Biochemist: Which surface of this DUF1349 domain-containing protein does the 68-residue minibinder cover?

Target: MFKRRLGADFFNDPAGNHIKKSAPFLYTTVSESFELIAQVDVEMITQYDSGCLMLMEDELNWAKLCFEYDGEVPTIVSVVTRDGWSDDCNSVEVVVSKPYLKISKVKNCVSFFYSEDGETWKLIRYFGMKTSEKCKAGIVAQSPIGSGNTVHFTDVVLANPDVKTRF

Starting binder: MPRIRLSVDIKQSRDPDDPDLVEFHAEISDDDKIKIVADDGEEIVVAKPGTLILRNGGHIIIIRFIVE

Computed backbone of the complex, before any changes:
């Protein structure tokens, strides 16, 4: 499946590129090690409507883990972008309505997980990413070709590894 | 260190005249306040658990937060 990168499709149509395909992004700065978890409920009206966890060092280096409508079924999608080059990956059809997503980063090692119940986690993707103290992590709602959507993120938890971390 | 647990609704605008990209920066300070930083550098500090509504045109983020 050919997937659009964030903002890529709108470069060639400046008049159309200003319709709500870019995404509201609620973020905080994170250290090189952290864990971000949320339960995600996406209003899936149009293909690619999604709710995502995002890890962004800068506009050319970022990664997102999405609960996304492919036009027929809900799926888990991940994108890793390095120096402006995106690597899209579809993983699994989701059979529950409100899955949990997790980004876990320990130094340079990033893991993306999905869970149906918030307790048993399935690895979606494992990759390396160096980040600085300016790195952003947070939540995003997307409707790349639609007219907007509503995404509910519940139980959003950000934990920074320190002397005492528990999951 | 206490964890902050959030419940967040994000509504994208359906108005084509609204801005395409809206970023909202939220930080939790050492004294368990949430700080929101707008694009123009204005800061809004919320000192207590509750509900915060952020707007830019038709884009709405509703944050409910609880300190554990």
């Amino acid at each position: 499946m050919f997937k659009r990168r964030l903002g890529a499709d709108f470069f060639n149509d400046p008049a159309g590129n200003h319709i709500k395909k870019s995404a509201p992004f609620l973020y905080t700065t994170v250290s090189e090690s952290f864990e971000l978890i949320a339960q995600v409920d996406v209003e899936m009206i149009t293909q690619y409507d999604s709710g995502c966890l995002m890890l962004m060092e800068d506009e050319l280096n970022w990664a997102k883990l999405c609960f996304e409508y492919d036009g027929e079924v809900p799926t888990i999608v991940s994108v890793v972008t390095r120096d402006g080059w995106s690597d899209d990956c579809n993983s699994v059809e989701v059979v529950v309505s409100k899955p949990y997503l997790k980004i876990s980063k320990v130094k340079n090692c990033v893991s993306f997980f999905y869970s149906e119940d918030g307790e048993t986690w399935k690895l979606i993707r494992y990759f390396g990413m160096k980040t600085s103290e300016k790195c952003k992590a947070g939540i995003v709602a997307q409707s790349p070709i639609g007219s907007g959507n509503t995404v509910h993120f519940t139980d959003v938890v950000l934990a920074n590894p320190d002397v005492k971390t528990r999951f | 260190m206490p964890r902050i647990r959030l419940s967040v609704d994000i509504k994208q605008s359906r108005d084509p005249d609204d801005p395409d990209l809206v970023e909202f920066h939220a930080e939790i300070s050492d004294d368990d306040k949430i700080k929101i930083v707008a694009d123009d550098g204005e800061e809004i500090v919320v000192a207590k658990p509750g509900t915060l509504i952020l707007r830019n045109g038709g884009h709405i983020i509703i944050i409910r937060f609880i300190v554990e």

Structural biologist: Mainly two stretches of beta strand, which pair with the binder's first two strands. All structures and binding outcomes here are computed estimates, not measurements. Each mutant is compared with the template, the best design so far.

Biochemist: What do the binder mutations Leu6Val and Glu27Asp do?

Structural biologist: Leu6, in strand 1, makes backbone hydrogen bonds to target Asp155 and Val156 and rests against the latter; Glu27, in strand 2, grazes target Thr28. By the model, binding is about as likely as before. The binder shifts and Val6 loses those bonds, suggesting they are dispensable here.

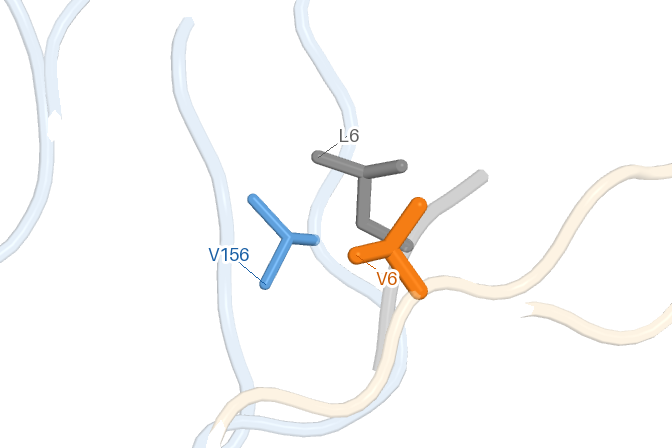
Leu6Val beside target Val156, with the old side chain gray, the new one orange and target residues blue. The close-ups each come from a single predicted structure, whose polar contacts are dashed; the discussion ignores those that don't recur across predictions.

Biochemist: And Asp15Asn?

Structural biologist: This loop aspartate has no lasting target contact. The modelled chance of binding hardly moves, and asparagine finds no partner either.

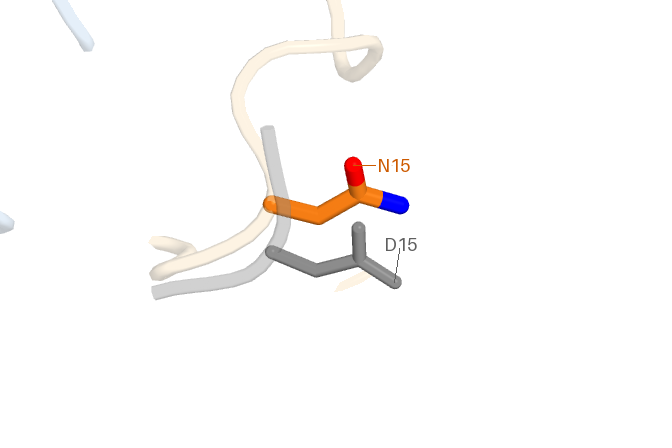
Asp15Asn, with no target residue close enough to draw.

Biochemist: What about Ile10Thr with Gln12Phe?

Structural biologist: Both sit in strand 1. Ile10 nestles among target Pro24, Ile139, Ala141 and Phe153, while Gln12 hydrogen-bonds to target Ala141 and Asn149. The mutant is less likely to bind, by the model, and cannot be placed reliably. Threonine may be too polar for that patch, or phenylalanine too bulky.

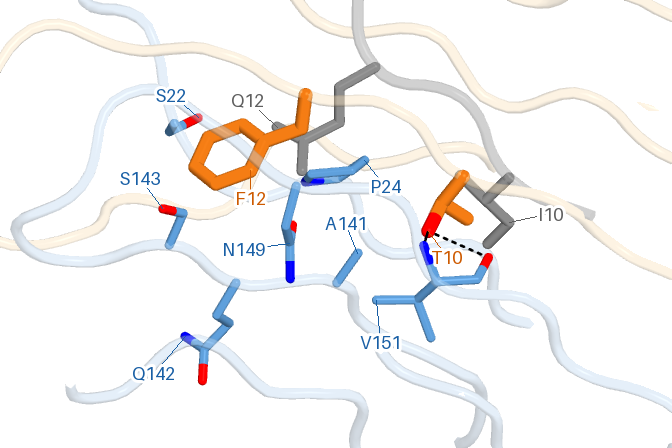
Ile10Thr and Gln12Phe near target Pro24, Ala141, Asn149 and Val151.

Biochemist: Lys11Arg?

Structural biologist: Lys11, in strand 1, brushes target Asn149 and Thr150. Predicted binding is much the same. Arginine keeps both the positive charge and those light contacts.

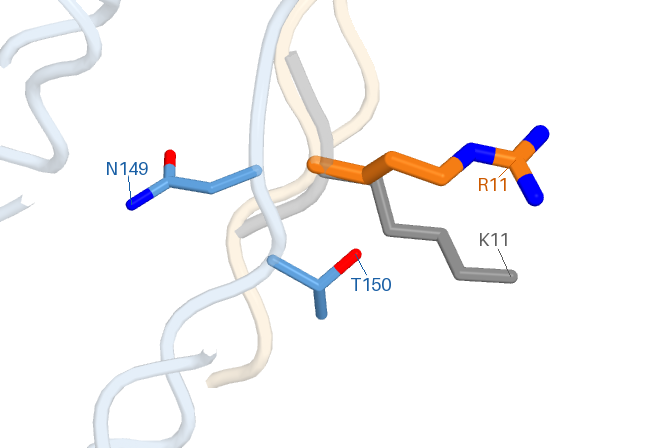
Lys11Arg beside target Asn149 and Thr150.

Biochemist: How about His25Ile with His59Leu?

Structural biologist: His25, in strand 2, leans on target Tyr27; His59, in strand 6, just reaches target Pro24. The model finds binding about equally likely. Ile25 still meets Tyr27 and Leu59 settles against Pro24, but the binder shifts and its Ile10 and Gln12 lose some packing, so gains may offset losses.

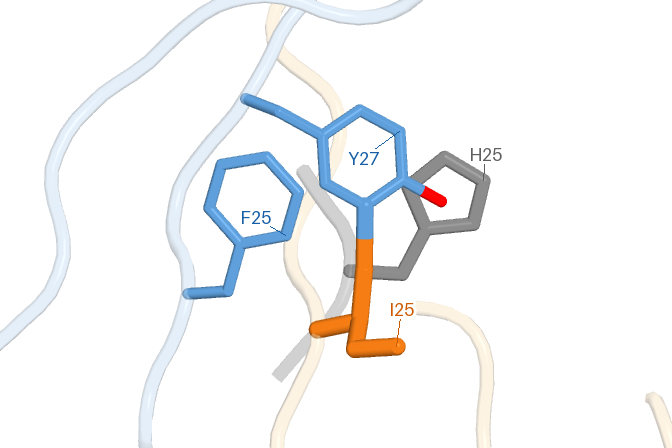
His25Ile near target Phe25 and Tyr27, with the old binder laid onto the new pose.

Biochemist: Ile4Thr with Ala26Gly?

Structural biologist: Ile4, in strand 1, skims target Val156 through Leu158. Ala26, in strand 2, bonds through its backbone to target Tyr27 and Thr28. Binding becomes less likely in the model, with no dependable placement. Glycine's flexibility could loosen the strand, though losing isoleucine's nonpolar bulk may also matter.

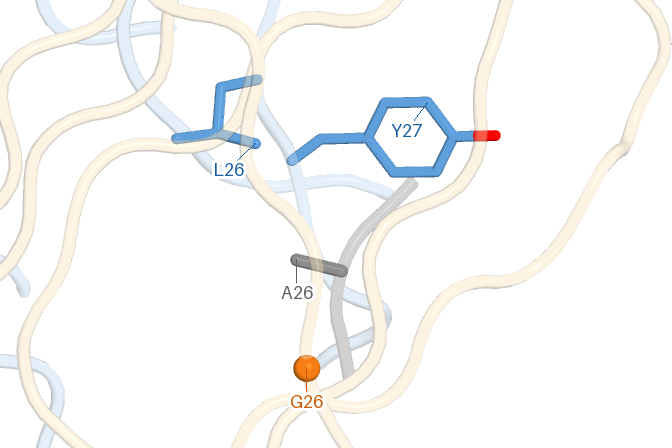
Ala26Gly near target Leu26 and Tyr27, with the mutant laid onto the earlier pose.

Biochemist: And Leu21His with His25Ser?

Structural biologist: In strand 2, Leu21 lightly contacts target Ser22 and Ala23, and His25 lies against target Tyr27. The prediction is essentially unchanged, so the starting design remains the template. Ser25 still meets Tyr27, as isoleucine does, suggesting a tolerant position.

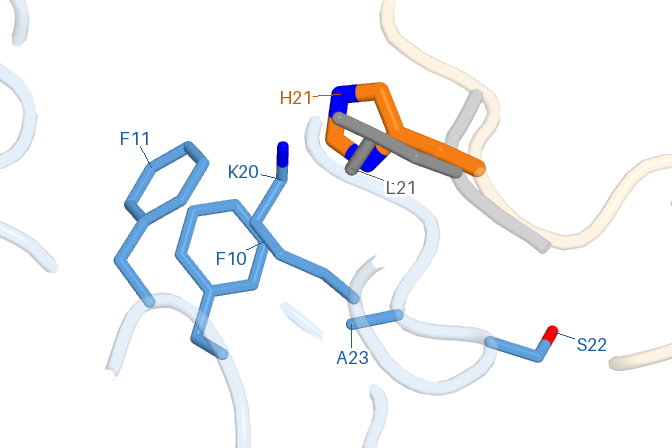
Leu21His near target Phe10, Phe11, Lys20, Ser22 and Ala23.

Biochemist: What about Lys11Ile?

Structural biologist: The lysine has only its glancing contacts with target Asn149 and Thr150. This mutant is far more likely to bind, by the model, and becomes the template. Ile11 touches just as lightly, but binder Ile10 gains target Val140, and binder Glu27 hydrogen-bonds to target Thr28 and Thr29. Unlike lysine or arginine, isoleucine is beta-branched and strongly favors strands, so it may steady strand 1.

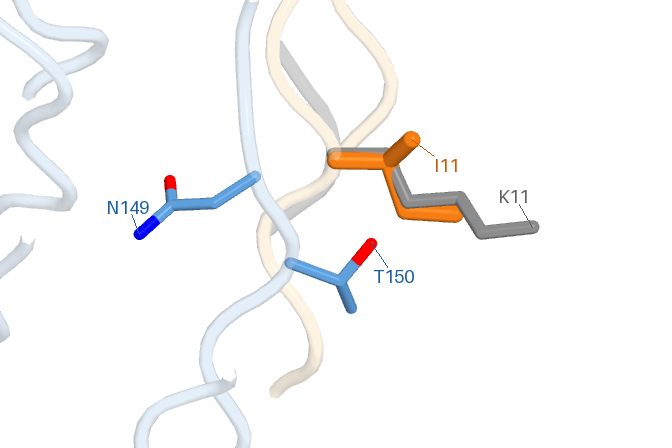
Lys11Ile beside target Asn149 and Thr150.

Biochemist: Ser13Leu?

Structural biologist: Ser13, in the loop after strand 1, grazes target Ser147 and Gly148. The model makes binding far less likely. The binder shifts, gaining contacts near its N-terminus but losing hydrogen bonds to target Asp155 and Ser143. Leucine itself scarcely meets the target; perhaps the loop needs a small or polar residue here.

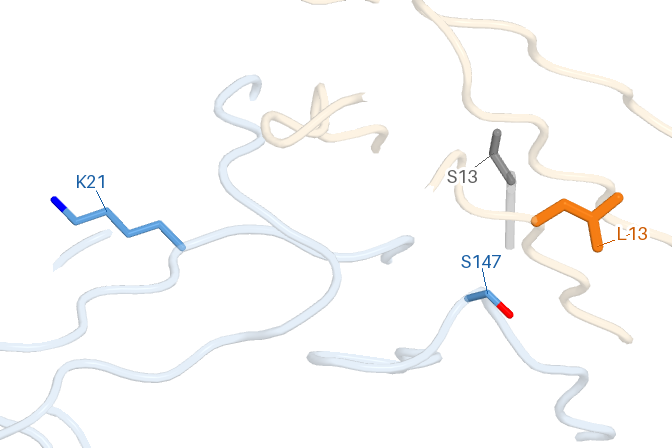
Ser13Leu near target Lys21 and Ser147.

Biochemist: How does Gln12Ala with Phe24Ile fare?

Structural biologist: Gln12 now hydrogen-bonds to the backbone of target Ser22, Ala141, Ser143 and Asn149. Phe24, in strand 2, pairs with target Phe25 and Tyr27 and touches Leu26. The mutant is less likely to bind, by the model. Backbone pairing survives, but the glutamine's side-chain bonds go, as do those of binder Glu27. Either mutation could be responsible.

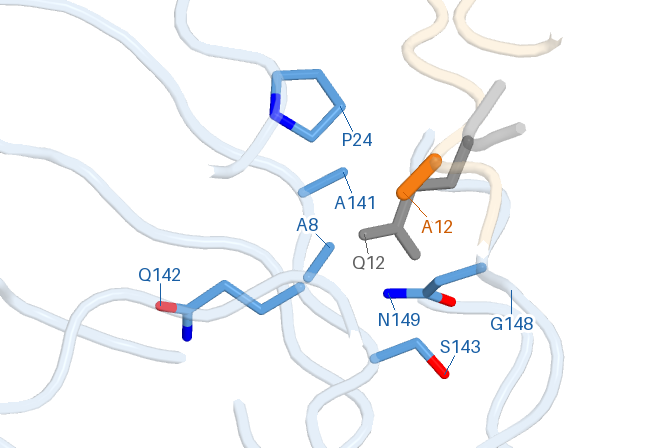
Gln12Ala near target Pro24, Ala141, Ser143 and Asn149.

Biochemist: Asp9Asn with Asp17Glu?

Structural biologist: Asp9, in strand 1, hydrogen-bonds to target His152; loop residue Asp17 has no stable partner. The predicted chance of binding falls. Neither new residue holds a target contact. The histidine may prefer a charged carboxylate to a neutral amide, although the pair leaves that unproven.

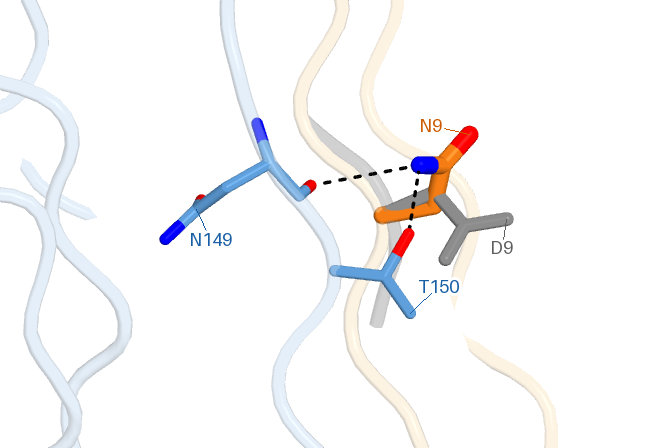
Asp9Asn near target Asn149 and Thr150, with the old binder laid onto the new pose.

Biochemist: And Gln12Ala with Arg14Pro?

Structural biologist: Gln12 has its hydrogen-bond network, while loop residue Arg14 only brushes target Ser147. By the model, binding is more likely, and both mutations enter the template. Ala12 keeps its backbone bond to target Asn149, and Pro14 lies against target Lys21, Ser147 and Gly148. Proline may stiffen the loop in a shape that fits, though neither mutation appears alone.

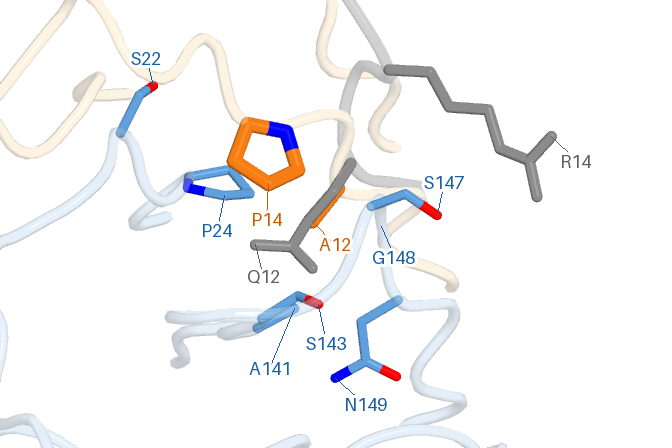
Gln12Ala and Arg14Pro near target Pro24, Ala141, Ser147, Gly148 and Asn149.

Biochemist: What about Phe24Ile by itself?

Structural biologist: In this template, Phe24 spans target Pro24, Phe25 and Leu26. The mutant comes out less likely to bind in the model. Isoleucine preserves backbone pairing but packs only against Leu26. The broad ring probably covers this surface better, which could also explain the result for Gln12Ala with Phe24Ile.

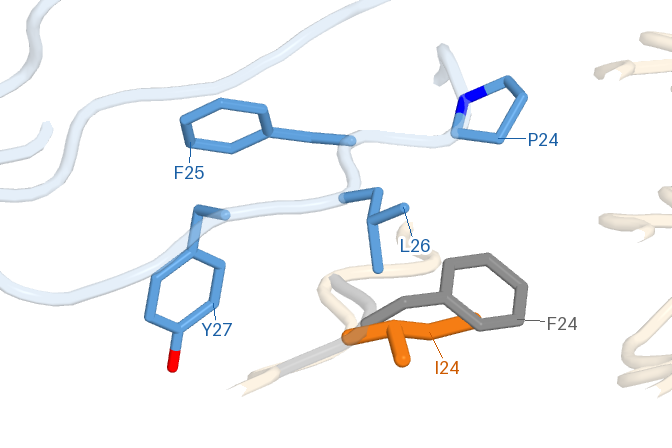
Phe24Ile beside target Pro24, Phe25, Leu26 and Tyr27.

Biochemist: Ala12Leu?

Structural biologist: Ala12 fits against target Pro24, Ala141 and Asn149. Binding is far less likely, by the model. Leucine loses Ala141 and reaches target Gln142, Ser143 and Gly148; the binder shifts, and its Val22 loses backbone pairing with target Phe25. Since glutamine fits in earlier templates, branched, nonpolar bulk seems a likelier problem than length.

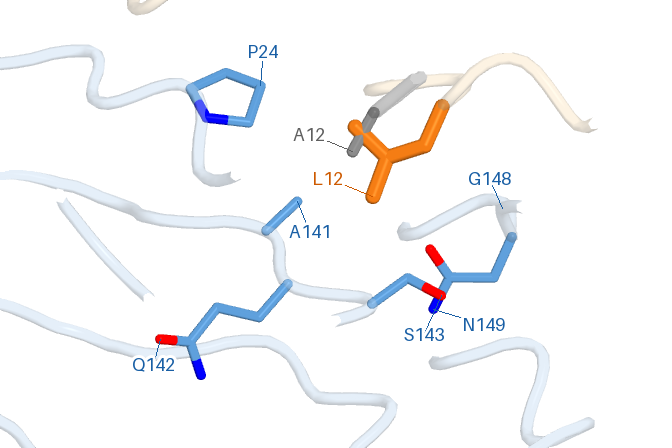
Ala12Leu among target Pro24, Ala141, Gln142, Ser143, Gly148 and Asn149.

Biochemist: How about Asp18Glu with Val22Ile?

Structural biologist: Loop residue Asp18 just reaches target Ser22, and Val22, in strand 2, pairs with target Ala23 and Phe25. The model finds this mutant more likely to bind, and it becomes the template. Glu18 hydrogen-bonds to target Ser22, as does the backbone of binder Asp15, while Ile22 keeps the pairing. Glutamate's extra reach may help, but isoleucine could contribute too.

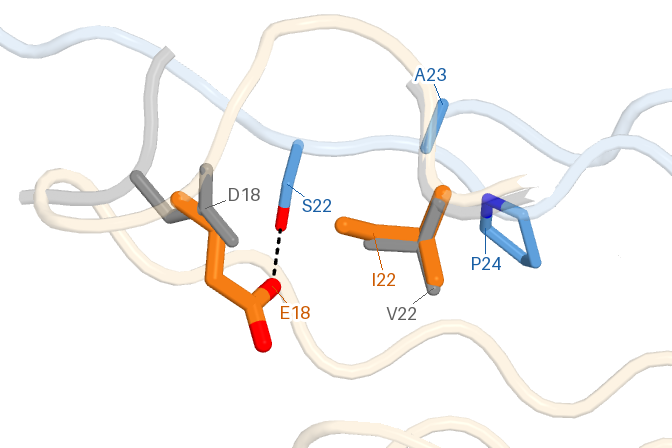
Asp18Glu and Val22Ile near target Ser22, Ala23 and Pro24.

Biochemist: And Glu27Asp with Ile28Tyr?

Structural biologist: In strand 2, Glu27 hydrogen-bonds to target Thr28 and Thr29, and Ile28 skims target Arg166. This mutant is far less likely to bind, by the model. Asp27 loses those bonds, Tyr28 finds no steady partner, and the binder loop loses its bonds to target Ser22. Aspartate may be too short, which would matter little in the starting design, where Glu27 lacks these bonds. Tyrosine may share the blame.

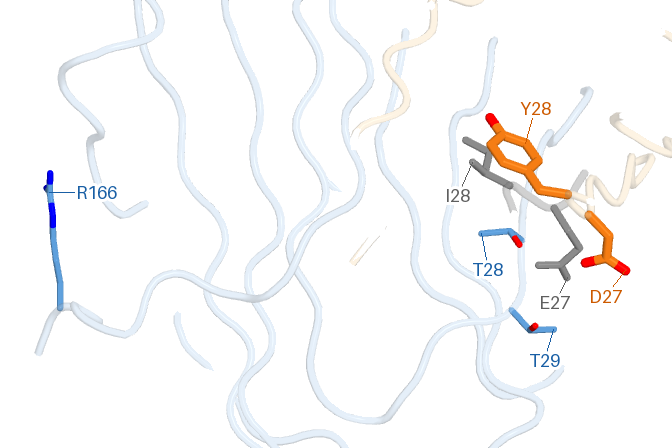
Glu27Asp and Ile28Tyr near target Thr28, Thr29 and Arg166.

Biochemist: Which design is best overall?

Structural biologist: The one carrying Lys11Ile, Gln12Ala, Arg14Pro, Asp18Glu and Val22Ile. By the model, it is far more likely to bind than the start, and its interface is confidently predicted.

Final binder: MPRIRLSVDIIASPDPDEPDLIEFHAEISDDDKIKIVADDGEEIVVAKPGTLILRNGGHIIIIRFIVE

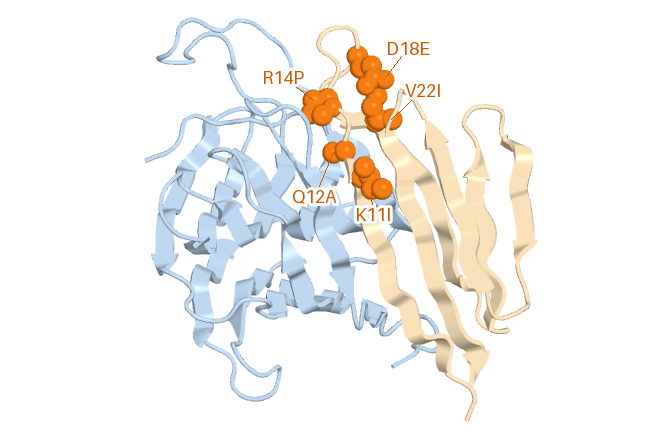
The final complex, with the target pale blue, the binder pale orange and side chains that differ from the start as orange spheres.

Biochemist: So what does this target want from a binder?

Structural biologist: The predictions favor two strands paired with the target's backbone, with nonpolar binder Val8, Ile10 and aromatic Phe24 covering the patch around target Pro24, Leu26 and Ile139. The clearest single gain is strand-favoring isoleucine at binder position 11, despite its slight contact. They also favor small Ala12 together with Pro14, Glu18 together with Ile22, and keeping the acids Asp9 and Glu27, which reach target His152 and the Thr28–Thr29 pair respectively.

They disfavor leucine at binder positions 12 and 13 and isoleucine at 24. Less certainly, because the evidence comes from paired mutations, they argue against threonine at 10, phenylalanine at 12, glycine at 26, neutralizing Asp9, or shortening Glu27 once it forms hydrogen bonds.